Interviewer: The target is a bacterial CMP/dCMP-type deaminase domain-containing protein: MRSSWKELLKVAYEESTNSPDPSTQNAALLIDDGSIILAAINEFPVGVLYTEERWERPLKYQFVEHAERNLIYKAAKQGIATDGLTMVSPWAPCTNCARAIIQAGIKCLVRHKDAEKRSPEFWAEEIRVANQQLKEAGVEVLDYHGKIGGPEVRHSGQIWSP

The starting nanobody, numbered sequentially along its chain, is: QVQLVESGGGLVQAGGSLRLSCAASRRTINDYNVAWFRQAPGKEREFVAKILKTDGFTTYGDSVKGRFTISRDNAEYLVYLQMDSLKPEDTAVYYCAAAKGIFSTRNEGELDYWGQGTQVTVSS

Predicted complex (target, then binder):
């Protein structure tokens, strides 16, 4: 029996609470035939020293690995093929993550539209470009609308109940 | 610093049932994603089932689907493995394991804590 997209997004939000990012917590799940086989969060790469300074803008953008890319590289490290699988990740990907999703052969990306609505305006152009890349590459994007009922998470420095 | 303890193992006739329990020290099991693994003599350890700390998501190994059920009782701070329609090939030491984050069923190295195991023996 397959879990619903709402249930999987709830799991993704729960996993995202493990992210140390003081601004936005995110996670990505790798799904194979309804099973969650791998997860990742946004965090520094393994072994890279955590400091408060490195989590401040703009320096954090050079240190943090996004949940989507982190998932793909974790799959590579573990010898898990990603081609043809589904990714569940609440937030709209940036252009770097969109390219990684495409090149990893992810067939379907499940997102939470309510999360995208909360993205700062200055991300709008990058999100539009990322969405164009996904569309052109034939990645199926499924946007879930509505309240999830998961735990409180940080988004843009604020606590939110998705 | 978390200790996991399995209980409920024993000897059972083929076709019978057993329920295993897993508890974590200081009643902390609700904070973890939990899995059961098993190892028969001379064989590699095999994934049996996992249950996430969030509601409603379970995963089963192919050899136990339809016969085993993993569940959690957050009020009692226990995770159960209900084993029905037992076969002699289910004979193994069963281990409870846990991690804070979601882990791959294909990589035991992602599990942070392991119990000492409980023996299940299914006679023909």
């Amino acid at each position: 029996m397959r879990s619903s997209w709402k249930e999987l997004l709830k799991v993704a939000y729960e996993e995202s609470t493990n992210s140390p990012d003081p601004s936005t917590q995110n996670a990505a799940l790798l799904i194979d035939d309804g099973s969650i086989i791998l997860a990742a969060i946004n965090e520094f790469p393994v072994g890279v020293l955590y400091t408060e300074e490195r989590w401040e803008r703009p320096l954090k953008y050079q240190f943090v690995e996004h949940a989507e890319r982190n998932l793909i590289y974790k799959a590579a490290k573990q010898g898990i093929a990603t081609d043809g699988l589904t990714m569940v990740s609440p937030w709209a990907p940036c252009t770097n993550c969109a390219r990684a999703i495409i090149q990893a052969g992810i067939k379907c990306l499940v997102r939470h539209k309510d999360a995208e609505k909360r993205s700062p305006e200055f991300w709008a152009e990058e999100i539009r470009v990322a969405n164009q890349q996904l569309k052109e590459a034939g990645v199926e994007v499924l946007d879930y609308h509505g309240k999830i009922g998961g735990p409180e998470v940080r988004h843009s420095g604020q606590i939110w109940s998705p | 610093q978390v200790q996991l303890v399995e209980s409920g193992g024993g000897l059972v006739q083929a076709g019978g049932s057993l329920r295993l329990s897993c508890a974590a020290s200081r009643r902390t099991i609700n904070d973890y994603n939990v899995a059961w693994f098993r190892q028969a003599p001379g064989k590699e350890r095999e994934f049996v089932a996992k249950i996430l700390k969030t509601d409603g998501f379970t995963t089963y190994g192919d050899s136990v689907k339809g016969r085993f059920t993993i569940s959690r009782d957050n009020a009692e701070y226990l995770v159960y493995l209900q084993m029905d329609s037992l076969k002699p090939e289910d004979t193994a030491v069963y281990y409870c394991a846990a991690a804070k984050g979601i882990f791959s069923t294909r990589n035991e190295g992602e599990l942070d804590y392991w119990g000492q195991g409980t023996q299940v023996t299914v006679s023909s």

Designer: Every structure and binding outcome here comes from prediction, and none is measured.

Interviewer: Does Asn107 to Ala, in CDR3, make the nanobody a weaker binder?

Designer: Yes, it is predicted to be weaker. Asn107 rests against the target's Gln78, and with alanine the binder has no reliable placement. The lost amide probably helps seat the loop. The starting design remains our template, the best so far, on which each mutation is made.

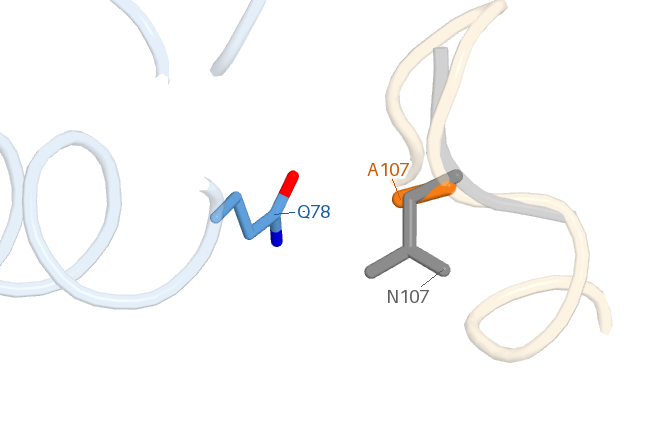
Asn107 to Ala overlaid on the template's pose near target Gln78, with the old side chain gray, the new one orange and target residues blue. In every panel, a dashed line is a polar contact in that particular model; the description keeps to bonds found in a majority of the models.

Interviewer: Is the binder better or worse with Phe103 to Trp, also in CDR3?

Designer: Worse, by prediction. Phe103 only grazes the target's Ile37, yet tryptophan leaves the docking uncertain. So faint a contact does not explain the loss, though the larger ring might disturb the loop's shape.

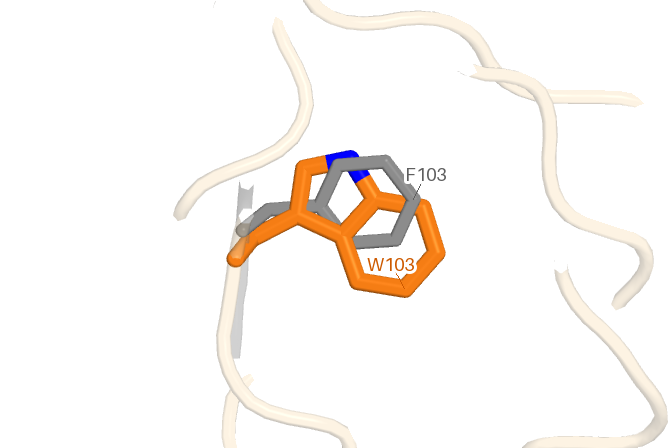
Phe103 to Trp overlaid on the template's pose, with no target residue near enough to show.

Interviewer: Will the target be bound less tightly after Leu52 to His, in CDR2?

Designer: Yes, less tightly in the model. Leu52 lies at the edge of the target's Val11 and Ile36, and the histidine design finds no dependable pose. A polar ring may be a poor neighbour for these hydrophobic side chains.

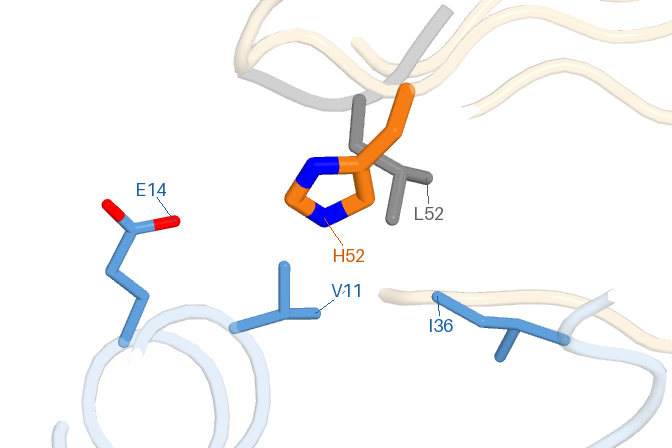
Leu52 to His, with target Val11, Glu14 and Ile36.

Interviewer: Does binding survive Thr105 to Trp, in CDR3?

Designer: Yes, predicted binding is about the same. Thr105 brushes the target's Ile37, while tryptophan makes no lasting contact. Elsewhere, binder Leu52 and Arg106 gain contacts with target Ile36 and Gln78, as binder Thr54 and Asn107 lose theirs with Glu14 and Gln78. The position seems to have room to spare, but the template keeps threonine.

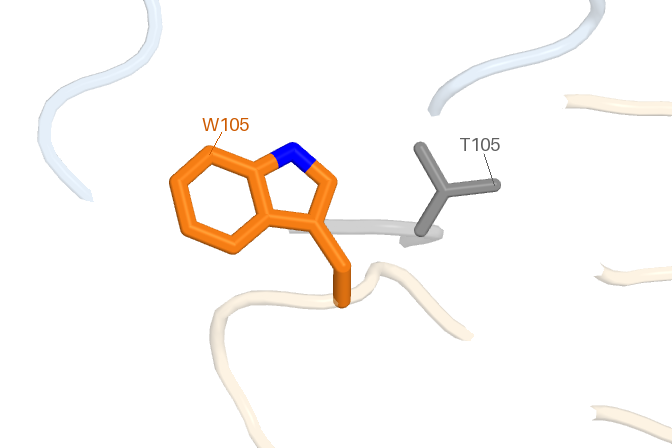
Thr105 to Trp, with no target residue in drawing range.

Interviewer: Weaker or stronger: the binder with Ile102 to Phe, in CDR3?

Designer: Weaker, as modelled. Ile102 nestles against the target's Glu15, Ile36 and Ala39, and its backbone hydrogen-bonds to Glu15. With phenylalanine the pose becomes unreliable, suggesting that a flat ring does not suit a space fitted by a compact, branched side chain.

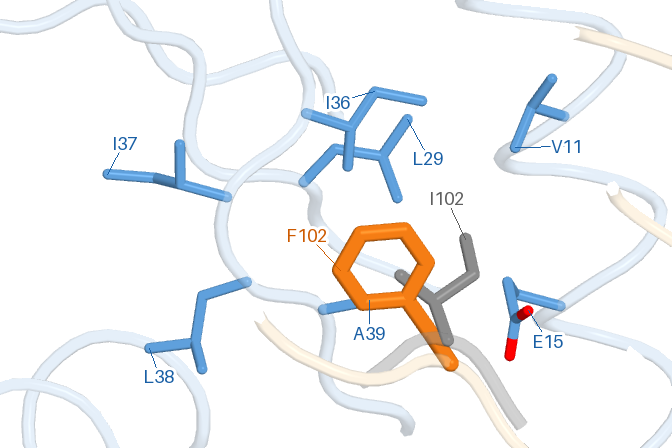
Ile102 to Phe amid target residues including Glu15, Ile36 and Ala39.

Interviewer: Does Gly56 to Ala, in CDR2, weaken binding?

Designer: No, it is predicted to strengthen it, and this design becomes the template. Gly56 just reaches the target's Ser3, and alanine has no persistent contact, so the contacts do not explain the gain. Alanine allows fewer backbone conformations, which might steady the loop.

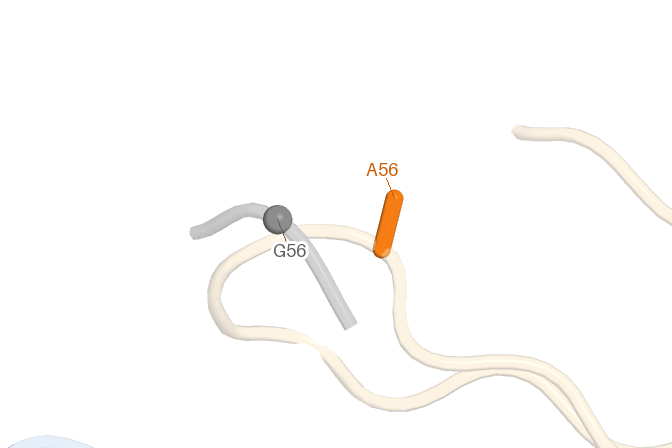
Gly56 to Ala, with no target residue close enough to appear.

Interviewer: Does Gly101 to Asp, in CDR3, give a better or a worse binder?

Designer: A far worse one, by prediction. Gly101 lightly touches the target's Glu15 and Asn18, and with aspartate no trustworthy pose emerges. A negative charge beside Glu15 is likely to be repelled.

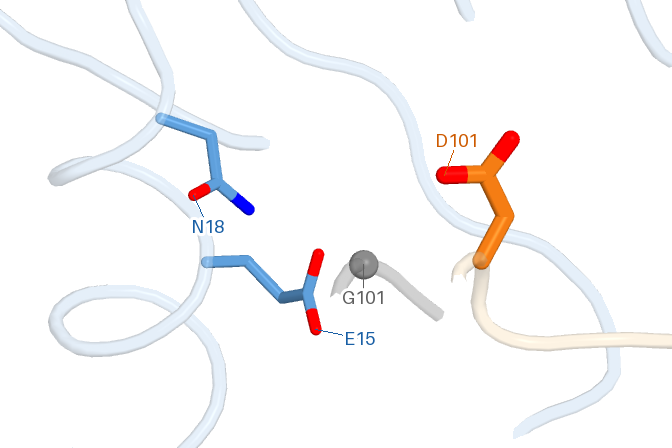
Gly101 to Asp beside target Glu15 and Asn18.

Interviewer: Will the target be held less tightly after Ile102 to Lys?

Designer: Yes, much less tightly in the model. Isoleucine's fit against the target's Glu15, Ile36 and Ala39 gives way to uncertain docking. Lysine might seem a partner for Glu15, but it is long, unbranched and charged, probably a poor match for a partly hydrophobic recess.

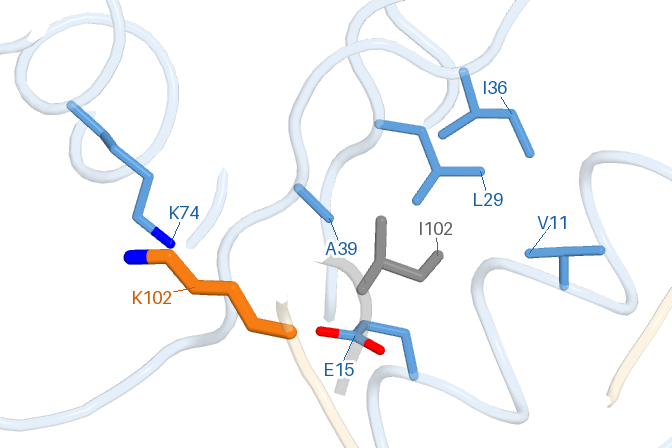
Ile102 to Lys overlaid on the template's pose, with target residues including Glu15, Ile36 and Ala39.

Interviewer: Does binding survive Asp55 to Leu in CDR2 together with Thr105 to Asp in CDR3?

Designer: Yes, and it is predicted to improve, so both mutations enter the template. Asp55 forms a salt bridge with target Lys10 in the starting design, but has no stable contact once Ala56 is present. Leucine lies against the target's Glu7, plausibly covering the nonpolar part of that side chain. Position 105 has no steady contact before or after.

Binder Thr54 also gains contact with target Lys10 and loses a hydrogen bond to Glu14, while binder Glu110 gains one to target Gln78. Since the mutations arrive together, neither can be credited alone.

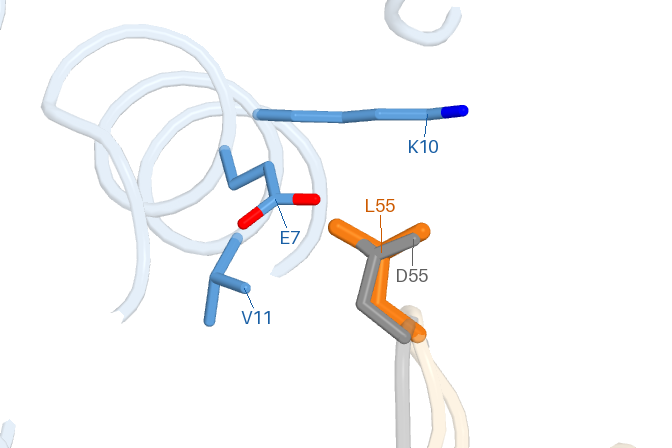
Asp55 to Leu, with target Glu7, Lys10 and Val11.

Interviewer: Weaker or stronger with Leu52 to Pro?

Designer: Much weaker, as computed. Leucine's light touch on the target's Val11 and Ile36 is replaced by a pose too uncertain to read. Proline removes a backbone hydrogen-bond donor and restricts the chain. Taken with the histidine result, this suggests leucine supports CDR2 more than its contacts reveal.

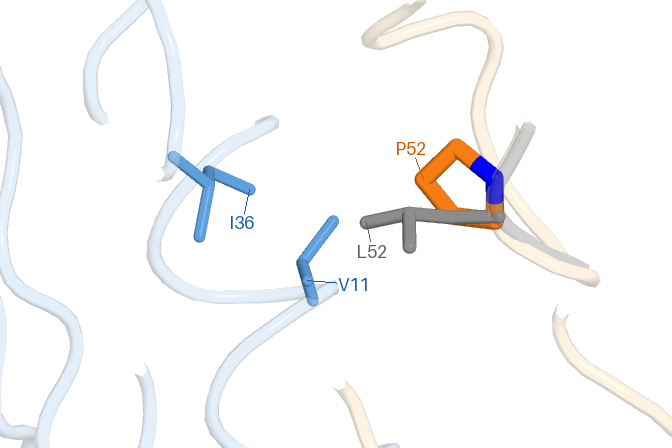
Leu52 to Pro near target Val11 and Ile36.

Interviewer: Does Phe103 to Gln make it a weaker binder?

Designer: Yes, far weaker by prediction. The slight contact with the target's Ile37 disappears, and glutamine makes no steady replacement. That hardly accounts for so large a drop. Since tryptophan also fares worse, phenylalanine's particular size and nonpolar character may help organize CDR3.

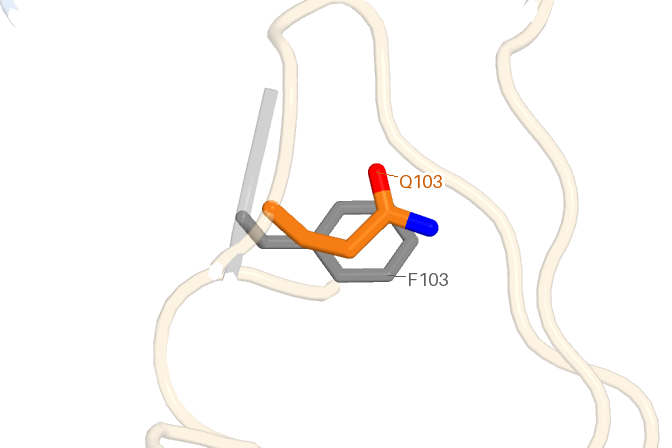
Phe103 to Gln, with no target residue near enough to draw.

Interviewer: Better or worse with Gly101 to Arg?

Designer: Better, the prediction says, and this is the new template. Where glycine merely skims the target's Glu15 and Asn18, arginine lies along Asn18 and Ile41 and forms a salt bridge with Glu43. The gain comes despite the like charge of target Lys74 nearby and binder Ile102 losing contact with target Ile36. Set against aspartate, this suggests the site rewards reach and positive charge.

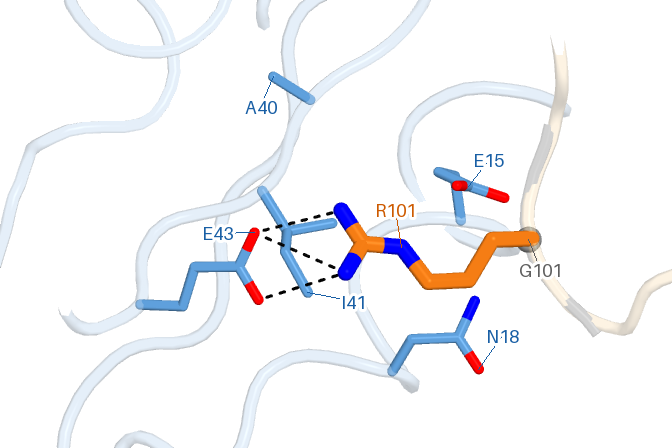
Gly101 to Arg, with target Glu15, Asn18, Ala40, Ile41 and Glu43.

Interviewer: Will the target be bound less tightly after Thr54 to Val, in CDR2?

Designer: No, about as tightly in the model. Threonine touches the target's Lys10, Val11 and Glu14, and the similarly shaped valine keeps Val11 and Glu14. Binder Leu55 and Phe57 lose contact with target Lys10 and Glu7, respectively. The hydroxyl appears dispensable, but with no gain the template keeps Thr54.

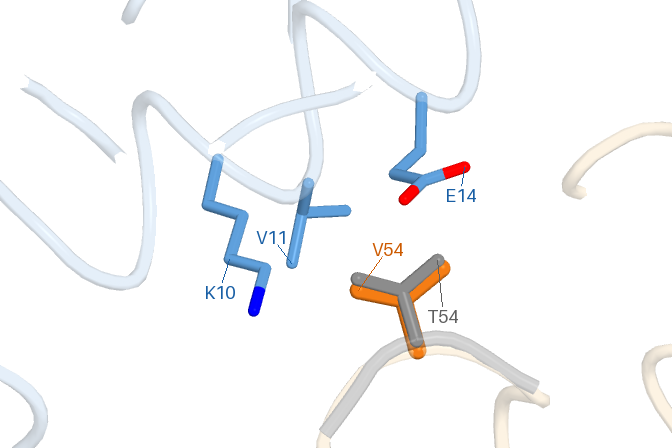
Thr54 to Val beside target Lys10, Val11 and Glu14.

Interviewer: Does binding stay intact with Thr59 to Tyr in CDR2 plus Phe103 to Val?

Designer: No, it is predicted to weaken. Thr59 scarcely reaches the target's Ser35 and Ile36, whereas tyrosine presses against both and hydrogen-bonds to the Ile36 backbone. Valine loses phenylalanine's brush with target Ile37. Binder Lys53 gains a salt bridge to target Glu14, but binder Lys50 loses its hydrogen bond to the Ile36 backbone, and binder Phe57 leaves target Leu8.

Tyrosine may simply displace Lys50 as the backbone's partner. The other losses at position 103 make valine a suspect too, but the effects cannot be separated.

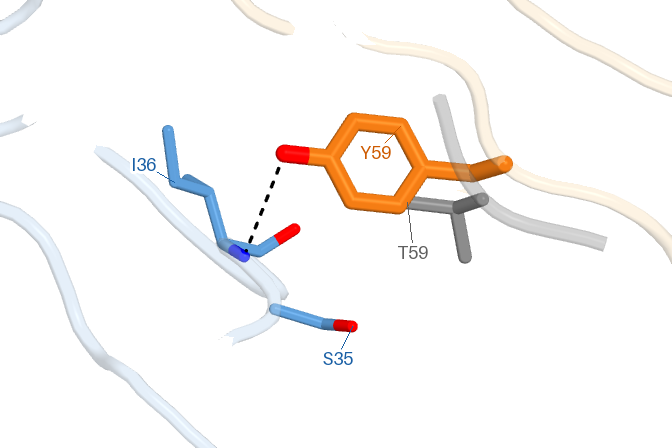
Thr59 to Tyr beside target Ser35 and Ile36.

Interviewer: Weaker or stronger with Ile102 to Met?

Designer: Far weaker, as modelled. Methionine keeps the backbone hydrogen bond to the target's Glu15 and the contact with Ala39, trading the close fit against Glu15 for Leu29 and Ile36. Binder Lys53 also gains a salt bridge to target Glu14. These contacts do not explain the drop. With phenylalanine and lysine also worse, I infer that isoleucine's branched shape matters beyond hydrophobicity.

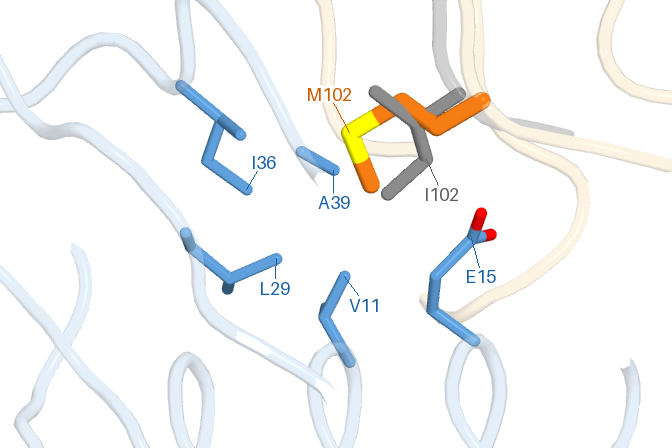
Ile102 to Met among target Val11, Glu15, Leu29, Ile36 and Ala39.

Interviewer: Does Ser104 to Arg, in CDR3, make the binder weaker?

Designer: Yes, much weaker by prediction. Serine hydrogen-bonds to the target's Gln78, while arginine leans on Ile80 instead. Binder Lys50 and Arg106 lose their hydrogen bonds to the target backbone at Ile36 and Gly79. Binder Phe57 also loses target Glu7, though binder Lys53 gains contact with Glu14. The bulkier side chain may shift the binder enough to disturb both loops.

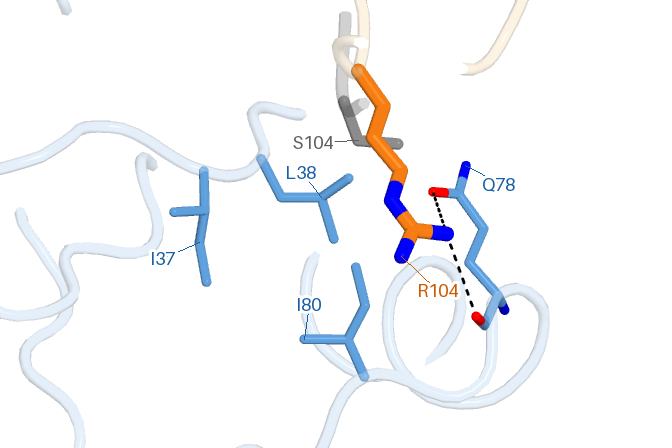
Ser104 to Arg, with target Ile37, Leu38, Gln78 and Ile80.

Interviewer: Is the binder better or worse with Asp31 to Asn, in CDR1?

Designer: Neither; predicted binding stays comparable. Neither residue makes lasting contact with the target, although binder Ile102 regains contact with target Ile36. The charge here seems to matter little, and the template is unchanged.

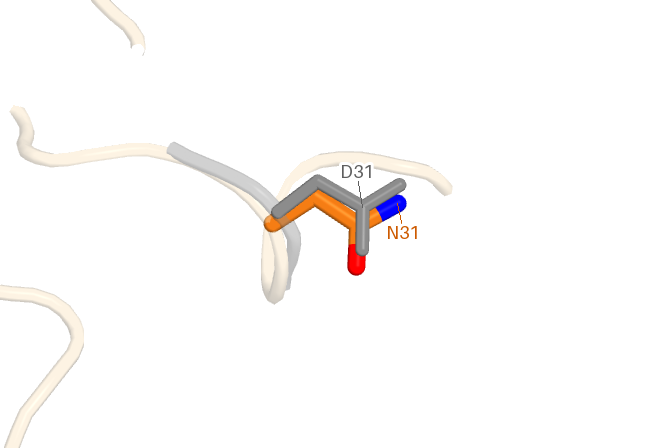
Asp31 to Asn, with no target residue within drawing range.

Interviewer: Which design is best overall?

Designer: The one carrying Asp55 to Leu, Gly56 to Ala, Gly101 to Arg and Thr105 to Asp. It is predicted to bind far better than the start, with a confidently modelled interface.

Its sequence is: QVQLVESGGGLVQAGGSLRLSCAASRRTINDYNVAWFRQAPGKEREFVAKILKTLAFTTYGDSVKGRFTISRDNAEYLVYLQMDSLKPEDTAVYYCAAAKRIFSDRNEGELDYWGQGTQVTVSS

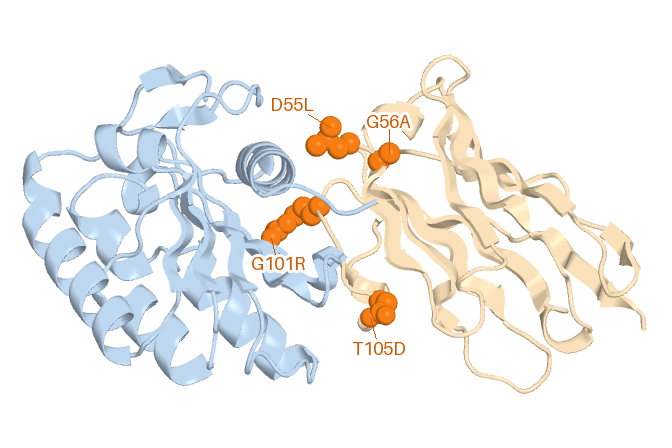
The final complex, with the target pale blue, the binder pale orange and side chains that differ from the start as orange spheres.

Interviewer: What does this target want from a binder?

Designer: In CDR2, the predictions favor a largely nonpolar face. Binder Thr54, Leu55 and Phe57 together cover the target's helix from Glu7 to Glu14, and valine serves about as well at 54. Phe57 also reaches target Ile36, whose backbone takes a hydrogen bond from binder Lys50. Alanine is preferred to glycine at 56.

In CDR3, they favor a long, positive side chain at 101 to reach target Glu43, and isoleucine at 102 against target Glu15 and Ala39. Small, polar Ser104, along with Asn107 and Glu110, engages target Gln78. Glu110 also pairs with target Lys74, while binder Arg106 holds target Gly79 and Ile80.

They argue against negative charge at 101, a bulky arginine at 104, trimming Asn107 to alanine, and replacing Ile102, even with another hydrophobic residue. Leu52 and Phe103 are also best kept despite their faint contacts, whereas positions 31 and 105 appear more tolerant.